# Tuning a minibinder against a short-chain dehydrogenase/reductase

The target, a short-chain dehydrogenase/reductase (SDR) from Alphaproteobacteria: MALPHLKATKGCIVHTASVSGTGGDWDMTAYNAAKDAVVNFTRALALDLGKSGICVNAVAPALTESDLTKDMLDDEALIAKFHERSALGKHARAEDIAGPVTFLASDDAALVTGAILAVDAGISASNGQPG

The starting minibinder, 71 residues long: SHYGEIRPQIPKHGTTLVRFPNARLYIYLLDENDNILYEAEARDGYTFDPAELVDTDGPIYLRFIYEEDDN

The two are predicted to dock like this:
Amino acid sequence: MALPHLKATKGCIVHTASVSGTGGDWDMTAYNAAKDAVVNFTRALALDLGKSGICVNAVAPALTESDLTKDMLDDEALIAKFHERSALGKHARAEDIAGPVTFLASDDAALVTGAILAVDAGISASNGQPG
Amino acid sequence: SHYGEIRPQIPKHGTTLVRFPNARLYIYLLDENDNILYEAEARDGYTFDPAELVDTDGPIYLRFIYEEDDN
């Protein structure tokens, strides 16, 4: 039987990084450093664990609805700025992040390792120039 | 069972999912001297944020053991 085997991975690890780990934010240097570390740890762990058949990836969300962001989400002027900067014109709910995590943890992602997947409605796709 | 030959340092903050389907999973968070700071047992997978589980000044290391179900 020359077809691929169904046990292409033995398991996986999925980290939560941030767009703040792939680009900088004002007034958040410690957070940026921590999330930058997650990004590079993901890559390094993927290399170390690949021969064991274990995939290691991360999702990189931007503004996401949570208990921690409630006050921020009530500021309509601020939220409008976030929406203006995103290609899809919106921010994430928790379930919007969960789907990509589930994909990365599934057998459909068997050859995906070392990847940092932006789940940010396109906010990090721009180079900062105004649209 | 499968012992983790590799003992990677992991981020101290942020959600981590470890998944090994059809297996019993043992998770250990260790300090530099291999003292157990936290341990958990789960099936198939375990989601955690080290910052919610341990409070340490030093780095944190992940060791996991998984035991696949018999087939």

The site combines a strand running from target G11 to T16, the neighbouring K10 and I54, and a largely nonpolar helical surface that includes V38, F41, L45 and L49. The binder's second strand pairs with the target strand, while its first strand and the following loop lie against the helical surface.

However plausible they look, all structures and binding effects here are computed, not measured. Each step makes one or two swaps in the parent, the best design so far.

## P8V and H13E

Do P8V and H13E make this a weaker binder? No, it is predicted to be stronger, and both swaps enter the parent.

In the binder's first strand, V8 rests against target L45 as the proline did. In the loop, H13 only grazes target V38, and E13 grazes both V38 and A34. Binder I6 also picks up target I54, while binder F64 leaves it. Valine suits a strand better than proline, which may help, but neither swap can take the credit alone.

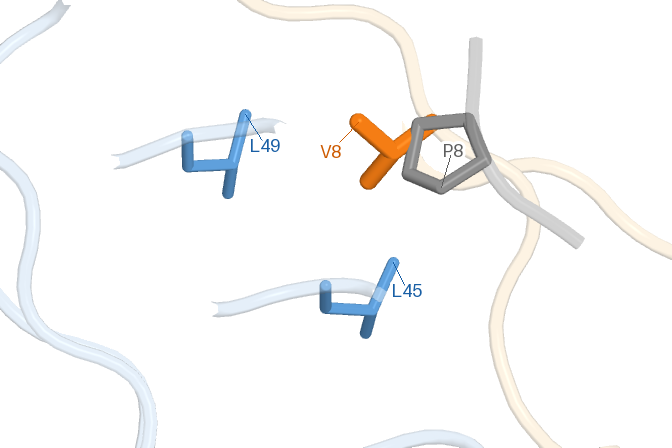
P8V near target L45 and L49, with the old side chain in gray, the new one in orange and target residues in blue. In every panel, a dashed line is a polar contact in that particular model; a bond that most other predictions lack is treated as absent in the text.

## V18E

Is the V18E variant the better binder? No, it is predicted to be far worse, and the swap is dropped.

Binder V18 sits in the pairing strand, lightly touching target C12 and I13. With glutamate there, the complex cannot be modelled reliably. A likely reason is the cost of pushing a charge against nonpolar side chains, along with the loss of a good strand former.

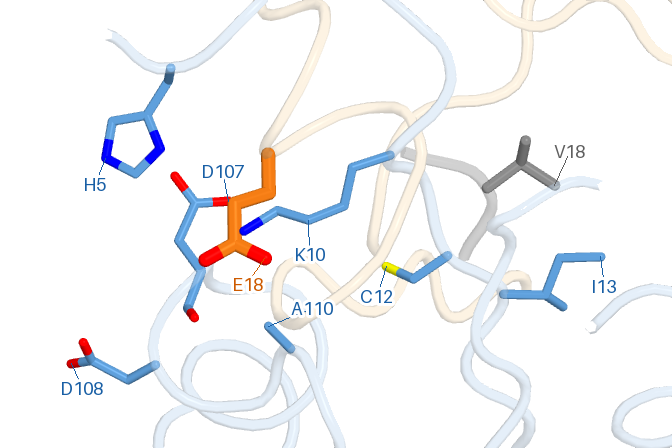
V18E laid onto the parent's pose, with target residues including C12, I13, D107 and D108.

## T15P and E68Y

What do T15P and E68Y do to the interaction? Nothing notable: predicted binding holds, and the parent stays.

Proline at binder loop position 15 keeps the threonine's backbone hydrogen bonding to target T16 and adds some packing there. In the sixth strand, E68 brushes target K7 and T9, and Y68 only T9. Binder R19 loses its packing against target A105. These small changes may simply cancel.

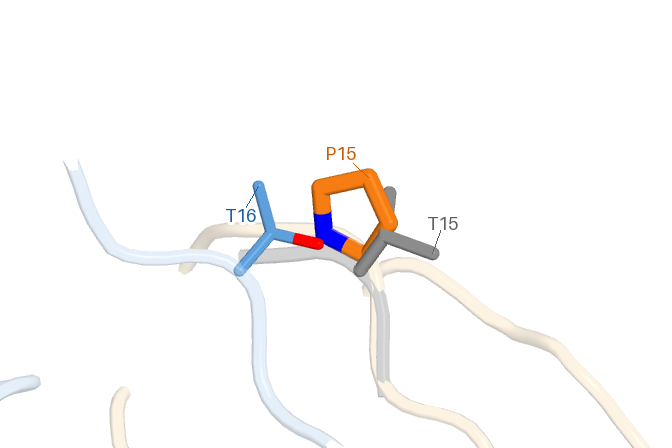
T15P beside target T16.

## G45S

Does G45S weaken binding? No, the prediction is about the same, and the swap is not kept.

Position 45 lies in the binder's fifth strand, where neither glycine nor serine makes lasting contact with the target. The added hydroxyl apparently has nothing to offer the interface.

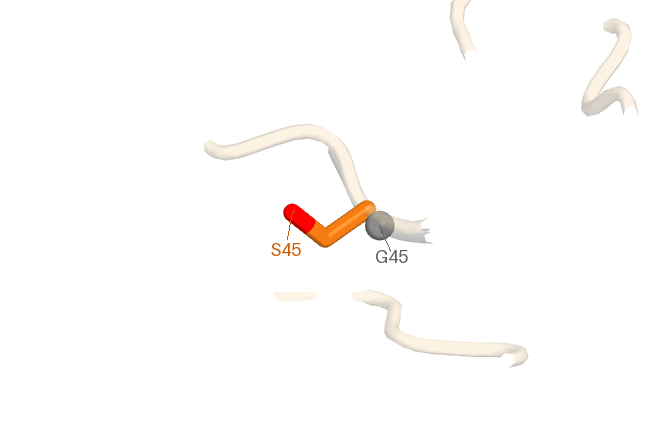
G45S, with no target residue close enough to draw.

## E41R

Is E41R predicted to give a better binder? No, a comparable one, so the parent stands.

This swap reverses a charge in the binder's fourth strand, but neither side chain steadily reaches the target, which probably explains the indifference. Binder E13 settles against target A34, to no evident benefit.

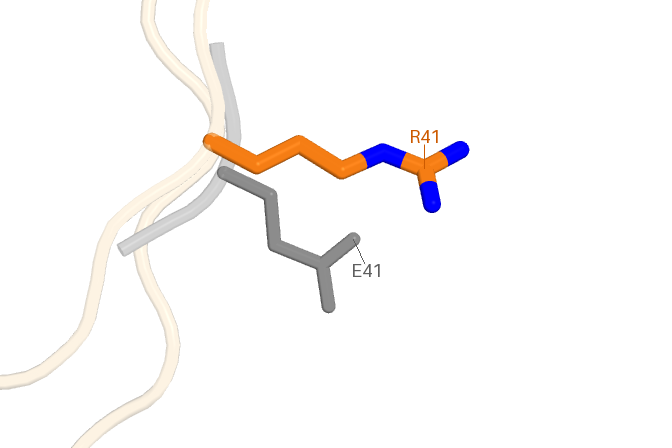
E41R, with no target residue near enough to be shown.

## F20L

What does F20L do to the interaction? It is predicted to loosen it, and phenylalanine stays.

Binder F20, in the pairing strand, lies against target G11 and I54. Glycine has no side chain, so it leaves room that a broad, flat ring can cover. Leucine may fill that space less well, though the variant yields no trustworthy pose to check this against.

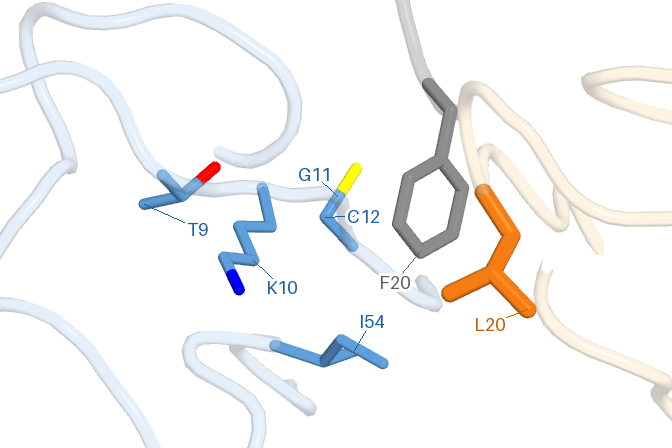
F20L among target K10, G11, C12 and I54.

## F64L

Does F64L make this a weaker binder? No, a stronger one by prediction, and it becomes the parent.

In the binder's sixth strand, F64 leans on target I13. L64 has no steady target contact, but binder V18 now packs against I13 instead. Perhaps removing the ring lets the pairing strand seat more closely. A residue that touches the target is not necessarily helping.

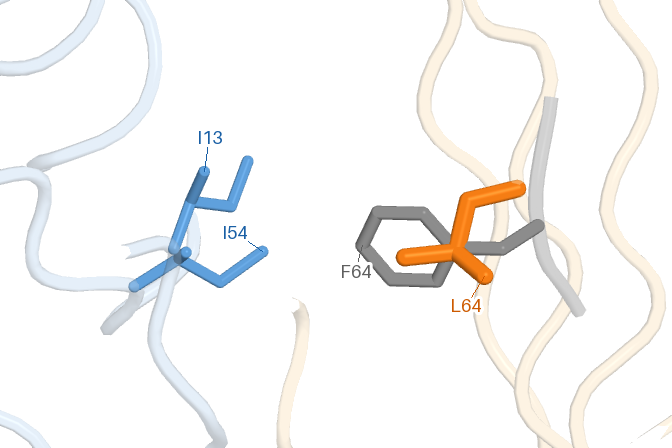
F64L near target I13 and I54.

## L62V and Y66S

Is the variant with L62V and Y66S the better binder? No, it is predicted to be worse, and both swaps are discarded.

Both shrink side chains in the binder's sixth strand. L62 skims target I13 and Y66 lies against target K10 and I54, whereas V62 and S66 hold on to nothing. A new hydrogen bond from binder E68 to target T9 does not appear to compensate. The lost ring is the likelier cause, but the pair does not isolate it.

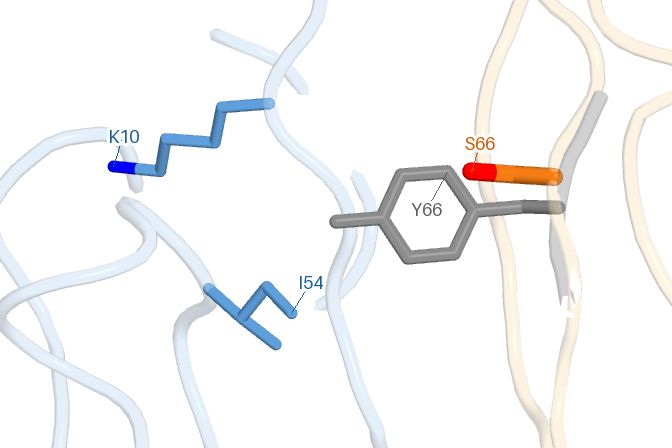
Y66S near target K10 and I54.

## G14A

What does G14A do to the interaction? It tightens it in the prediction, and the alanine is carried forward.

G14, in the binder loop, scarcely reaches target T16 and K35. Alanine tucks against target H15 and V38. Binder E13 gains a hydrogen bond involving the backbone with target K35, while binder T15 gives one up with target T16. The methyl group plausibly fills a small gap and steadies the loop.

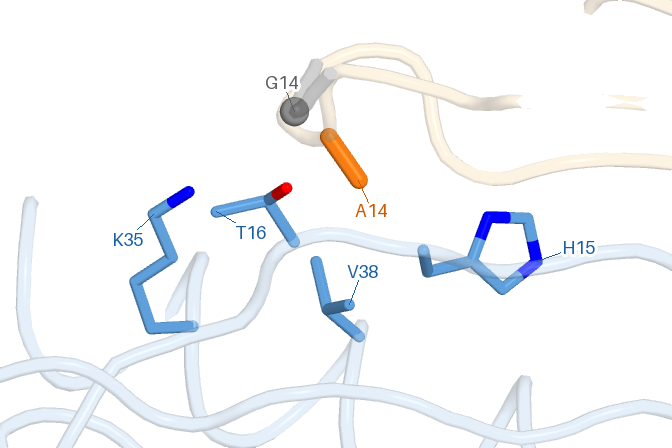
G14A among target H15, T16, K35 and V38.

## P11F and T15H

Do P11F and T15H weaken binding? Yes, according to the prediction, so neither is kept.

Binder P11 nestles among target H15, V38 and F41. Phenylalanine keeps F41 and reaches A37 but leaves the other two. The binder's new H15 keeps the backbone pairing with target T16 and adds packing and a hydrogen bond there.

Elsewhere, binder I10 replaces Q9 against target F41, binder T16 loses its hydrogen bond to target H15, and binder Y66 leaves target K10. The loop seems to have shifted, and either swap could be responsible.

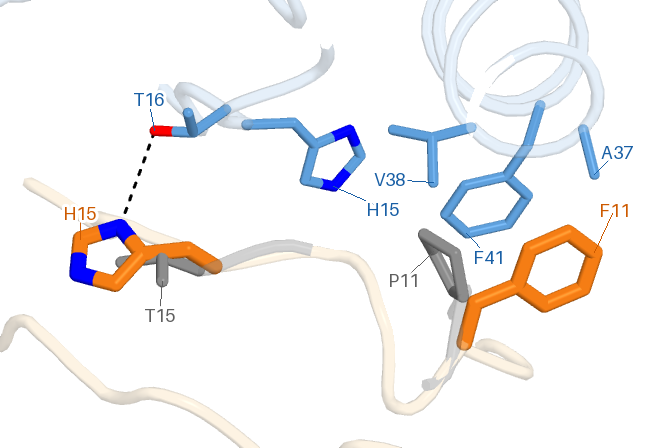
P11F and T15H near target H15, T16, A37, V38 and F41.

## P11N

Is P11N predicted to give a better binder? No, a worse one, and proline remains.

Asparagine still meets target V38 and F41 but misses target H15. Binder Q9, T16 and Y66 lose the same contacts as in the previous step. A polar amide is a poor match for this greasy patch, and the loop may also miss proline's rigidity.

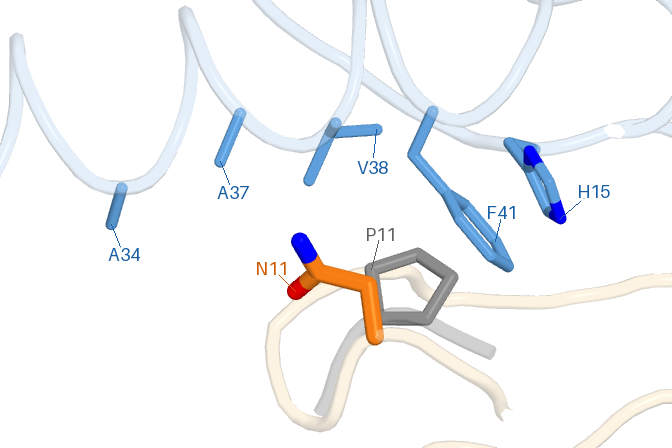
P11N near target H15, V38 and F41.

## F20L and E68R

What do F20L and E68R do together? They loosen the predicted interaction greatly, and the parent is unchanged.

Binder L20 keeps target G11 and I54 but loses the contact F20 makes with target K10. Binder E68 forms a salt bridge with that same lysine, whereas R68 hydrogen bonds to the backbone of target S52. Binder P11 and A14 also leave target H15, despite some new packing around target F41 and I54.

F20L hurt an earlier parent by itself. Putting a positive charge near K10 may add to the damage, but E68R is not tested alone.

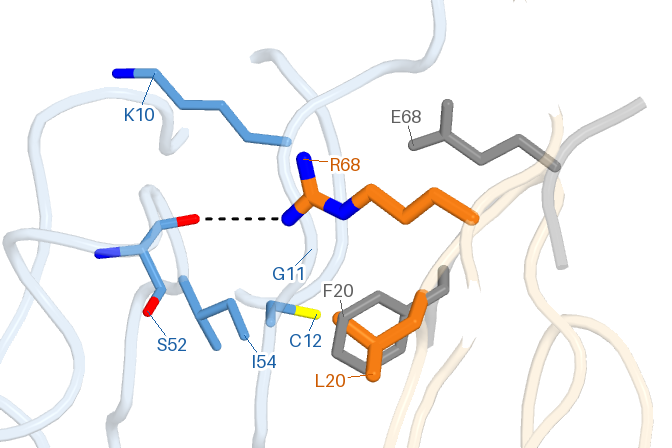
F20L and E68R near target K10, G11, S52 and I54.

## P11F

Does P11F alone make a weaker binder? Yes, it is predicted weaker, and it is set aside.

The ring again trades target H15 and V38 for A37 while keeping F41. The losses at binder Q9, T16 and Y66 recur, although binder T15 gains packing against target T16. So P11F is harmful even without T15H. Since a polar and an aromatic replacement both fall short, proline's compact shape and constrained backbone probably matter more than greasiness alone.

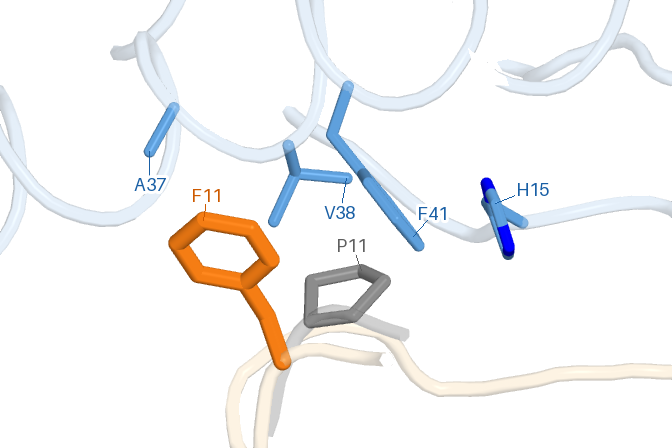
P11F near target H15, A37, V38 and F41.

## I10Y

Is the I10Y variant the better binder? Yes, it is predicted to be better, and it becomes the parent.

Binder I10, in the loop, only just reaches target F41. Tyrosine lies against target H15, F41 and L45 and hydrogen bonds to H15. Binder Q9 lets go of F41 and P11 of H15 and V38, while binder T15 and Y66 gain packing against target T16 and I54, respectively. Tyrosine seems suited to this mixed surface, with a ring for the nonpolar residues and a hydroxyl for the histidine.

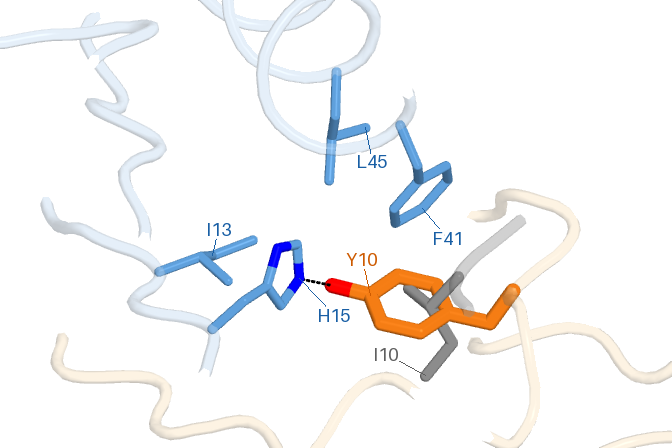
I10Y among target I13, H15, F41 and L45.

## A14K and R19K

What do A14K and R19K do to the interaction? They are predicted to loosen it sharply, and both are dropped.

In the binder loop, K14 keeps alanine's contacts with target H15 and V38 and extends to F41. In the pairing strand, K19 keeps the backbone bond to target C12 but loses arginine's packing and hydrogen bond at target A105. Binder T15 and Y66 also lose packing against target T16 and K10, respectively. The cause could be a charge crowded into a nonpolar spot, the missing arginine, or both.

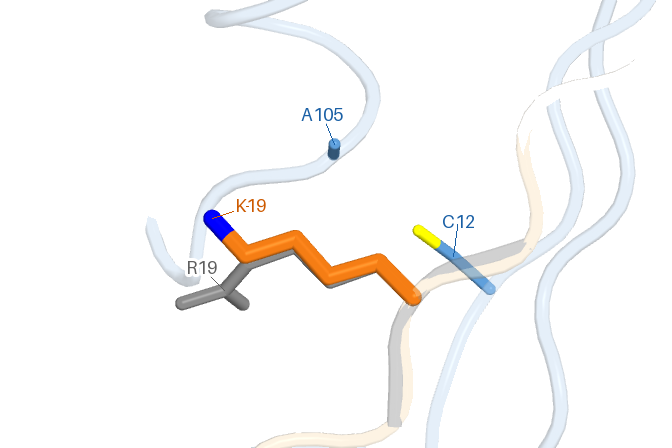
R19K near target C12 and A105.

## Y10I and E13H

Do Y10I and E13H, both returns to starting residues, weaken binding? Yes, predicted binding falls, and the parent holds.

Binder I10 gives up target H15 and L45 and merely grazes F41. Binder H13 keeps glutamate's contacts with target A34 and K35. Binder V8, Q9 and P11 pick up some packing, while T15 and Y66 lose some. Given the earlier gain from I10Y, losing tyrosine could explain the result, and the part played by position 13 remains uncertain.

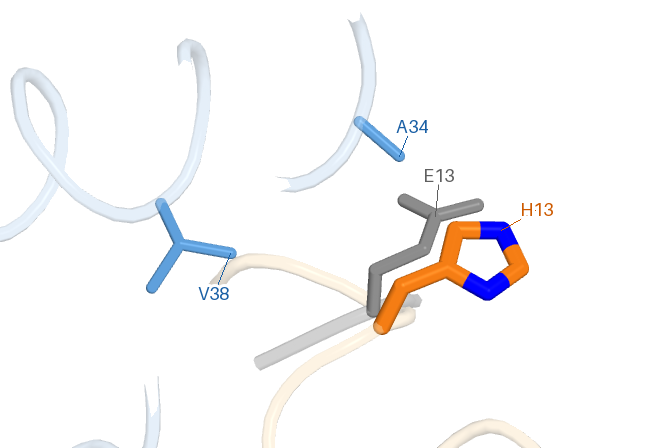
E13H near target A34 and V38.

## Y10Q

Is Y10Q predicted to give a better binder? No, a worse one, so tyrosine stays.

Glutamine can form hydrogen bonds, yet here it makes no lasting target contact. Binder Q9 and L17 gain packing against target F41 and V14, while binder I6 and T15 lose it against target I54 and T16. Neither isoleucine nor glutamine matches tyrosine, which suggests that this position needs the ring's breadth and reach.

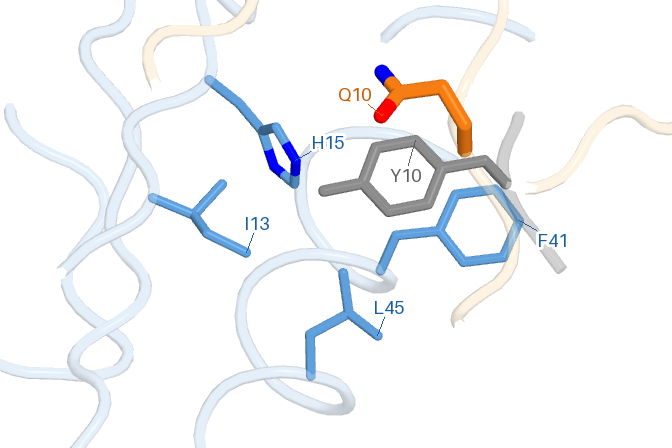
Y10Q near target I13, H15, F41 and L45.

## What this target wants

The best design overall carries P8V, I10Y, H13E, G14A and F64L. It has a confidently modelled interface and is predicted to bind far better than the start.

Its sequence: SHYGEIRVQYPKEATTLVRFPNARLYIYLLDENDNILYEAEARDGYTFDPAELVDTDGPIYLRLIYEEDDN

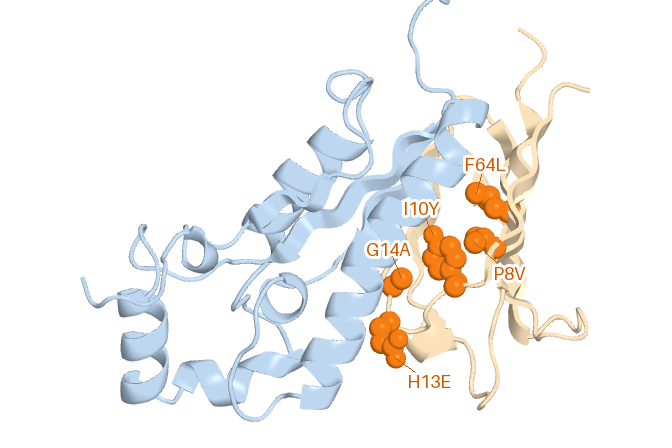
The final complex, with the target in pale blue, the binder in pale orange and the side chains that differ from the start as orange spheres.

The predictions favor a binder that pairs its backbone, at positions 15, 17 and 19, with target T16, V14 and C12. Along that stretch they favor a nonpolar V18 against target I13 and an aromatic F20 over target G11 and I54. Binder R19 at target A105, Y66 at K10 and I54, and E68 at K10 look worth keeping, though they were only changed in pairs.

On the helical side, binder I6 and V8 cover target F41, L45, L49 and I54 with nonpolar side chains. The loop is predicted to do best with tyrosine at 10, bridging target H15, F41 and L45, proline at 11, and a small alanine at 14 against target H15 and V38.

The predictions argue against glutamate at binder position 18, leucine at 20, replacing P11 or Y10, and a bulky ring at 64. The swaps at binder positions 41 and 45, away from the target, make little predicted difference.